# Editing a nanobody against the BACK domain of BTB/POZ domain-containing protein 17

The target is the BACK domain of human BTB/POZ domain-containing protein 17.

Target sequence: AVGWYHYAVGTGDEALRESCLQFLAWNLSAVAASTEWGAVSPELLWQLLQRSDLVLQDELELFHALEAWLGRARPPPAVAERALRAIRYPMIPPAQLFQLQ

Starting nanobody: EVQLVESGGGLVQPGGSLRLSCAASGFTSSIILMGWFRQAPGQEREFVALIVSDGSFTDYSDSARGRFTISRDNAKNTVYLQMNSLKPEDTGVYFCAALALIDSPRGRYSPYWGQGTQVTVSS

Computed backbone of the complex, before any changes:
Amino acid sequence: AVGWYHYAVGTGDEALRESCLQFLAWNLSAVAASTEWGAVSPELLWQLLQRSDLVLQDELELFHALEAWLGRARPPPAVAERALRAIRYPMIPPAQLFQLQ
Amino acid sequence: EVQLVESGGGLVQPGGSLRLSCAASGFTSSIILMGWFRQAPGQEREFVALIVSDGSFTDYSDSARGRFTISRDNAKNTVYLQMNSLKPEDTGVYFCAALALIDSPRGRYSPYWGQGTQVTVSS
Repeated sequence: AVGWYHYAVGTGDEALRESCLQFLAWNLSAVAASTEWGAVSPELLWQLLQRSDLVLQDELELFHALEAWLGRARPPPAVAERALRAIRYPMIPPAQLFQLQ
Repeated sequence: EVQLVESGGGLVQPGGSLRLSCAASGFTSSIILMGWFRQAPGQEREFVALIVSDGSFTDYSDSARGRFTISRDNAKNTVYLQMNSLKPEDTGVYFCAALALIDSPRGRYSPYWGQGTQVTVSS
């Protein structure tokens, strides 16, 4: 679905683009664990982060998925910071965020 | 070298105030957020307060809310913890912590910790 999203953007097919985006959002846990996660463009990642219908266990899982993307996609620092600021840190237990255990 | 240096701890009577400072240095990448944790003797390290680096969000533990205020000086890469209405239960070593993106081949972030500053609230 990552490939199909990028195809839809390139061809201007809005119906396909939204269908891919919805599929990615609803299957995000599996997609983030897949080998194609690093192929997600910064634009696609930003679109996903803006959605309210992401299917994940919790915000910590989203934070870890973003961390994995940063390591694989290696975006410019400004892009990485923007993405990290989209995380809703009030929903993450601070001890887990700071890796106290 | 990356360092977090706390200062401002000390001995204070119940009801008193202290202002802790944490100066961050040596970071080659952006700090995403900073915070304060504390550890009383015989206890596990516990969360006190955090602030996102642009100041857009702060959070506090239940015991700190209403009494402590975290703030940041953007120009100095320094975070402060204003502690008012101090109680004996606030006694402990206060650690500054920061989350920063690691400048490494894998682009991971990591928490960084200061060495701590002692706060003692006693009559």

All structures and binding outcomes here are computed predictions, and none has been measured.

## Design 1: Y109->L

On a quick pass, Y109->L seems to help predicted binding, and this design becomes the current lead. In the binder's CDR3 loop, Y109 rests against the target's F63 and E67. Leucine keeps both contacts and adds the target's L84. A smaller, branched side chain may settle more easily among these helical residues, at least in the starting binder.

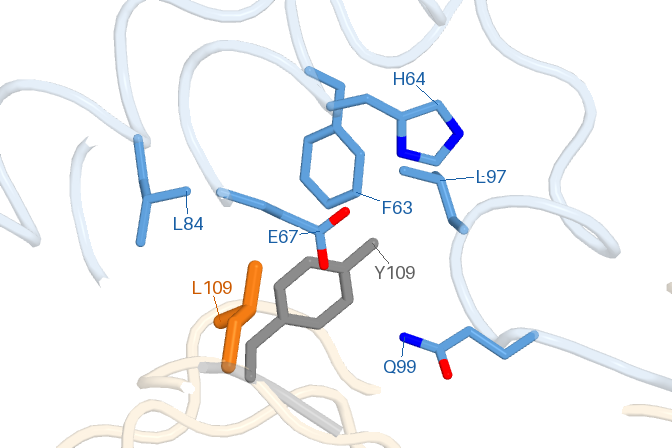
Y109->L near the target's F63, E67 and L84, with the old side chain gray, the new one orange and target residues blue. Dashes in these pictures mark polar contacts in a single prediction; the text goes by what most predictions agree on, which may be fewer bonds.

## Design 2: I31->F and P111->R

Should the binder carry I31->F and P111->R, its affinity is predicted to rise. Both edits join the current lead.

In CDR1, I31 has no steady partner, whereas phenylalanine lies against the target's E81, L84, R85 and Y89. In CDR3, arginine keeps proline's contacts with the target's F98 and Q99, adding a salt bridge to E67 and a hydrogen bond to the L97 backbone. Either edit could help, and this design cannot separate them.

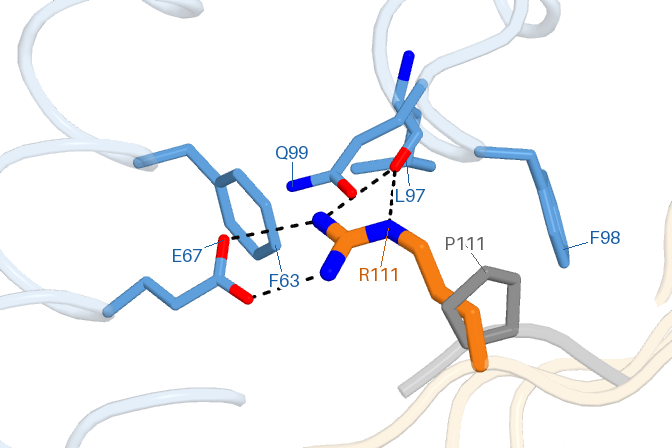
P111->R beside the target's E67, L97, F98 and Q99.

## Design 3: L101->W

Modelling L101->W suggests essentially unchanged binding, so the current lead stays. L101, in CDR3, touches the target's A80, E81 and L84. Tryptophan keeps A80 and L84, gives up E81 and reaches L70 and P77. Nearby, the binder's G107 loses its backbone hydrogen bond to the target's P75. There appears to be room for a big ring, but no net reward.

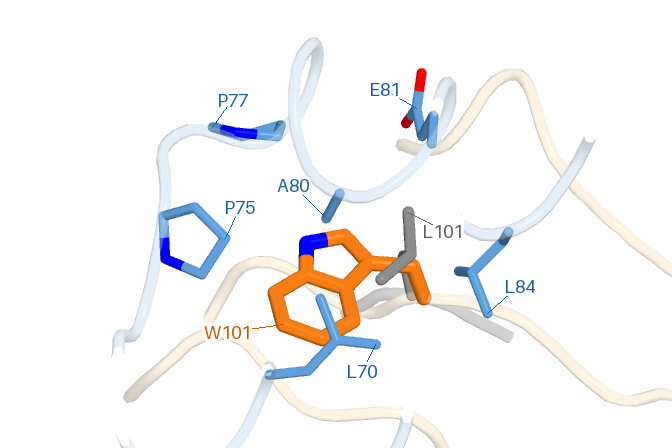
L101->W among the target's L70, P77, A80 and L84.

## Design 4: R111->S

R111->S makes predicted binding much weaker and is dropped. Serine still touches the target's F98 and hydrogen-bonds to its backbone, but the E67 salt bridge, the L97 hydrogen bond and the Q99 contact all disappear. This suggests that arginine's length and positive charge matter. The binder's F31 also loses most of its packing, so the effect may not be purely local.

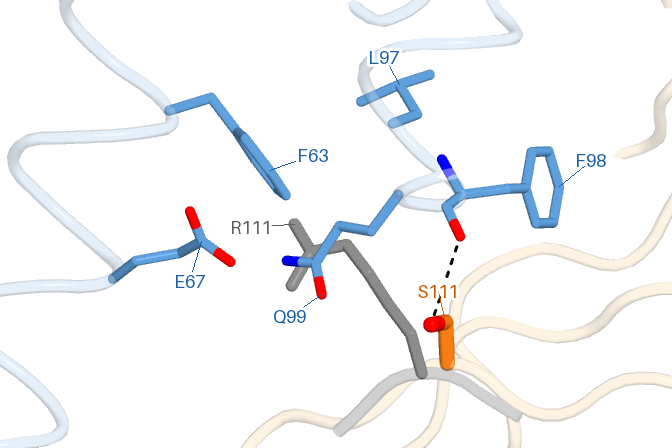
R111->S with the target's E67, L97, F98 and Q99.

## Design 5: R111->N

The next edit to the binder is R111->N. The predicted outcome is a decline in binding, and arginine stays. Asparagine sits against the target's F98 and Q99 and hydrogen-bonds to Q99, but it is short and neutral, and the links to E67 and L97 are gone. A local hydrogen bond apparently cannot replace them.

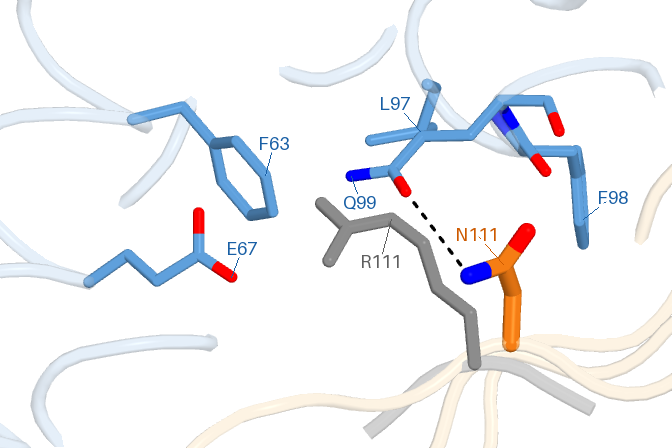
R111->N alongside the target's E67, L97, F98 and Q99.

## Design 6: R106->D

R106->D may leave the binder about as potent as the current lead, by prediction, and is not kept. R106, in CDR3, leans on the target's R74 and hydrogen-bonds to its backbone. Aspartate trades these contacts for a salt bridge with the same residue, while the binder's G107 loses its bond to the target's P75. Pairing opposite charges looks attractive, but here it may only repay what is lost.

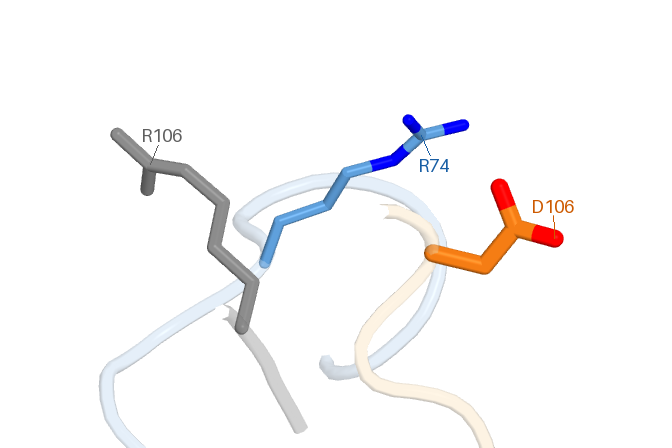
R106->D by the target's R74, with the old binder laid onto the new pose.

## Design 7: L109->Y

At first look, L109->Y seems neutral for predicted binding, so leucine remains. Tyrosine retains leucine's contacts with the target's F63, E67 and L84 and adds L70. This undoes the first edit with no clear cost, perhaps because tyrosine now reaches L84, which it misses in the starting binder. An edit's value can depend on the sequence around it.

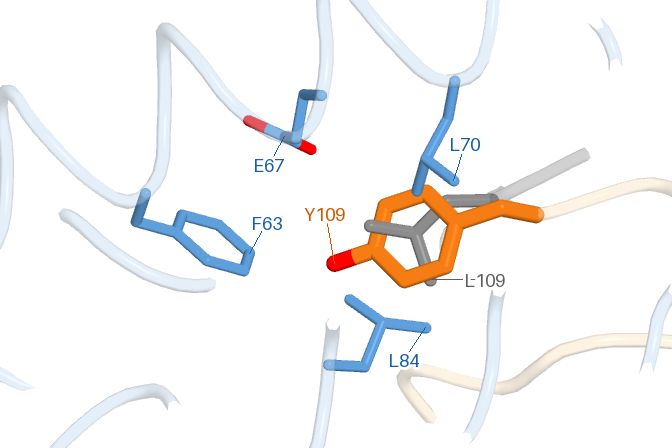
L109->Y against the target's F63, E67, L70 and L84.

## Design 8: L33->T and L109->K

If the binder takes on L33->T and L109->K, its affinity is expected to fall. Neither is carried forward.

L33, in CDR1, nestles against the target's aromatic Y89 and F98, which the smaller, more polar threonine only grazes. Lysine at binder position 109 forms no lasting contact, giving up the target's F63, E67 and L84. Both edits remove hydrophobic packing, so this design alone cannot assign the blame.

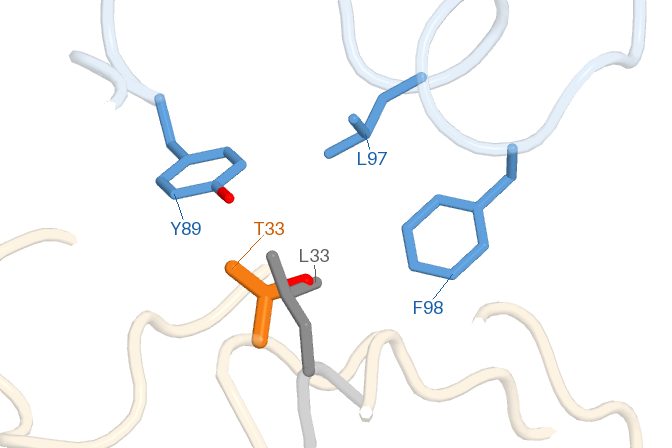
L33->T near the target's Y89, L97 and F98.

## Design 9: S30->Y and R108->W

Modelling S30->Y with R108->W suggests poorer binding, and the current lead holds.

In CDR1, tyrosine keeps serine's hydrogen bond to the target's E81, presses against that residue and also bonds to R85. In CDR3, tryptophan removes a positive charge close to the target's R74 and contacts L70, R74, P75 and P77. These local gains do not explain the decline. The binder does shift on the target, and its F31 loses packing, so fitting the bulky rings may carry a cost elsewhere.

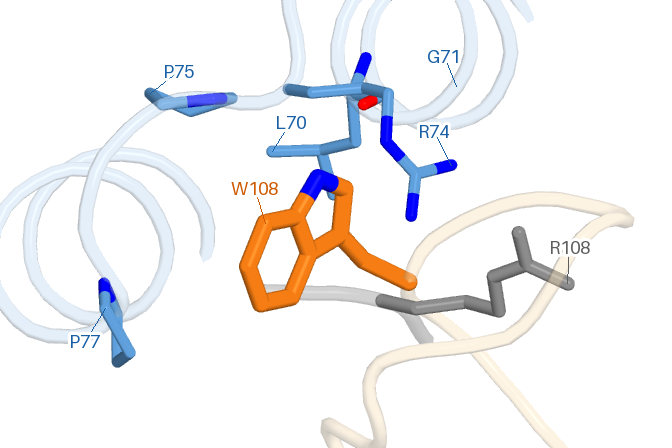
R108->W beside the target's L70, R74, P75 and P77.

## Design 10: L109->K

L109->K alone makes predicted binding little different and is not adopted. Lysine again gives up the target's F63, E67 and L84, though the binder's I32 picks up the target's L84 and R85, possibly compensating. Position 109 therefore looks tolerant in the current lead. That points to L33->T as the likelier cause of the decline in design 8, alone or in combination with the lysine.

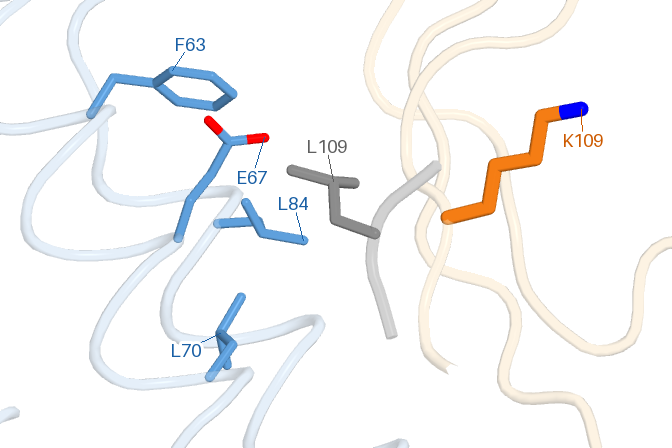
L109->K with the target's F63, E67, L70 and L84.

## Design 11: S30->G and F57->L

Two edits are made together, S30->G and F57->L. The computed outcome is no real change in binding, and both are set aside.

Glycine loses serine's hydrogen bond and only brushes the target's E81. In CDR2, leucine keeps phenylalanine's contact with the target's P90 but loses Y89. Meanwhile, the binder's S53 gains a hydrogen bond to the target's R85. The lost contacts seem either minor or readily offset.

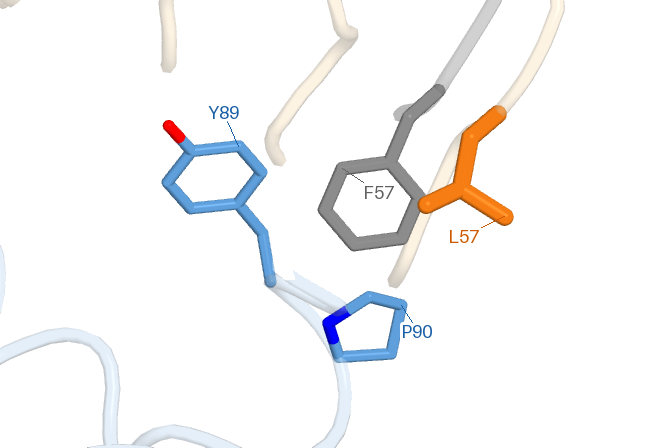
F57->L next to the target's Y89 and P90.

## Design 12: F31->Y and R111->S

F31->Y with R111->S may render the binder less potent than the current lead, according to the prediction, so the pair is dropped.

Tyrosine holds none of phenylalanine's contacts with the target's E81, L84, R85 and Y89. Serine again forfeits the target's E67 and L97, and the binder shifts position. The decline fits the earlier result for R111->S, although it is less severe here. The effect of F31->Y by itself remains unknown.

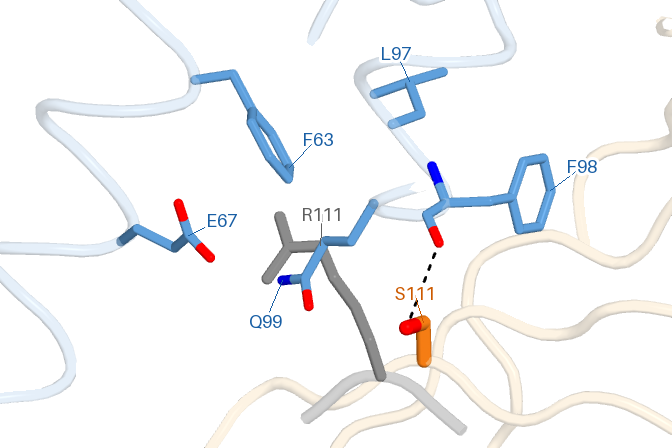
R111->S near the target's E67, L97, F98 and Q99.

## Design 13: G107->R and R111->A

On a quick pass, G107->R with R111->A seems to hurt predicted binding. Neither edit is kept.

Arginine at CDR3 position 107 still bonds to the target's P75 backbone and adds contacts with L70, G71 and R74, but it brings a positive charge close to R74's own. Alanine at 111 touches the target's F98 and Q99 yet cannot form the E67 salt bridge, and the pose moves. Charge repulsion and the missing bridge could both contribute.

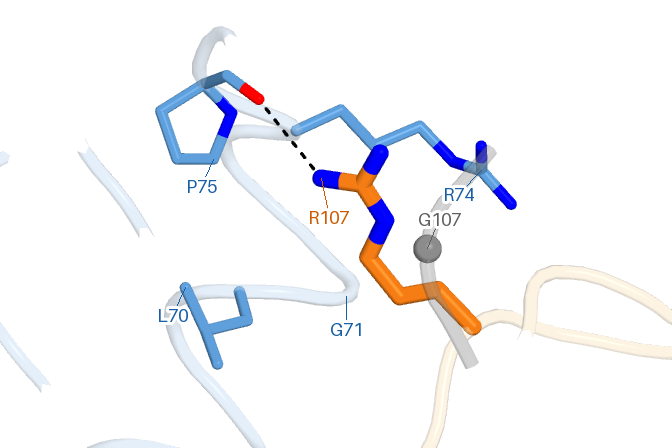
G107->R by the target's L70, G71, R74 and P75, with the old binder laid onto the new pose.

## Design 14: L101->I

Should the binder carry L101->I, its affinity is predicted to rise slightly, and the edit enters the current lead. Isoleucine preserves leucine's contacts with the target's A80, E81 and L84 and adds P77. Tryptophan also reaches P77 without a benefit, so the compact, branched shape may matter more than that contact.

In CDR1, I32 takes over the target's L84 and Y89 from the binder's F31. Losing F31's packing is thus compatible with a gain, which makes it a weak explanation for the earlier declines.

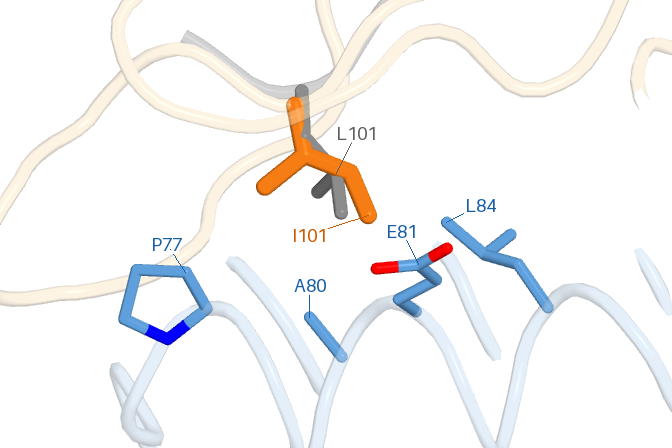
L101->I among the target's P77, A80, E81 and L84.

## Design 15: S29->F and R108->T

Modelling S29->F with R108->T suggests better binding, and both join the current lead.

Neither original residue has a steady hold on the target. Phenylalanine, in CDR1, now covers the target's P77, A78 and E81 at the start of a helix, while threonine only skims R74. The binder's D54 also gains a salt bridge to the target's R85. The new aromatic packing is a plausible cause, but removing a positive charge near the target's R74 could help too, and neither edit is tested alone.

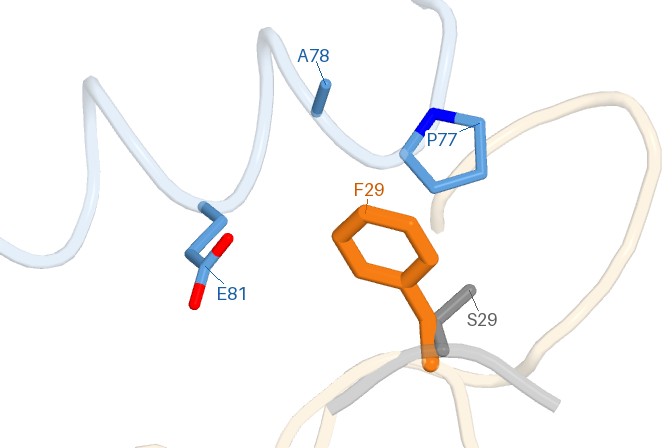
S29->F against the target's P77, A78 and E81.

## The final design

Design 15 is the best overall, carrying S29->F, I31->F, L101->I, R108->T, Y109->L and P111->R. Its predicted binding is far better than the starting nanobody's, though confidence in the modelled interface is only moderate.

Final sequence: EVQLVESGGGLVQPGGSLRLSCAASGFTFSFILMGWFRQAPGQEREFVALIVSDGSFTDYSDSARGRFTISRDNAKNTVYLQMNSLKPEDTGVYFCAALAIIDSPRGTLSRYWGQGTQVTVSS

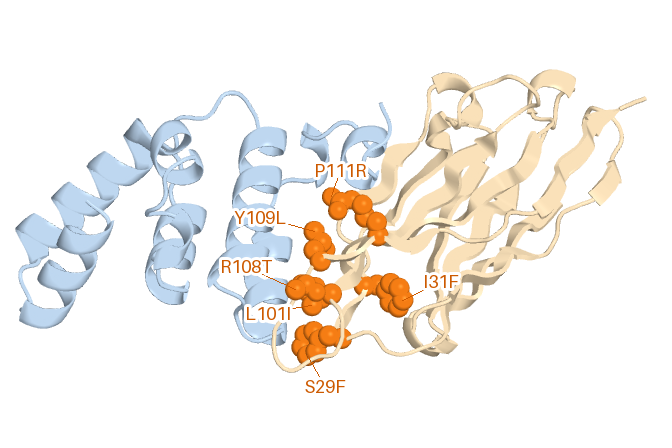
The whole final complex, with the target pale blue, the binder pale orange and side chains that differ from the start as orange spheres.

## What this target wants from a binder

The predictions most clearly favor arginine at binder position 111, long enough to pair with the target's E67 while bonding to L97 and lying against F98 and Q99. Every design that replaces it fares worse.

They also favor hydrophobic cover for the target's helices: isoleucine at binder position 101 against P77, A80 and L84, probably leucine at 33 against Y89 and F98, and phenylalanine at 29 against P77 and A78, tested only alongside threonine at 108. In the final model, the binder's S30, S53 and D54 supply polar partners for the target's R85, and its framework residues F37 and W113 cover the target's F98 and L100. Of these, only S30 is ever edited.

Binder positions 106 and 109 look more forgiving. The predictions argue against a short, neutral residue at 111, the pairing of bulky rings at 30 and 108, and probably a small polar residue at 33. Added positive charge beside the target's R74 also deserves caution, although a negative charge at binder position 106 brings no predicted gain.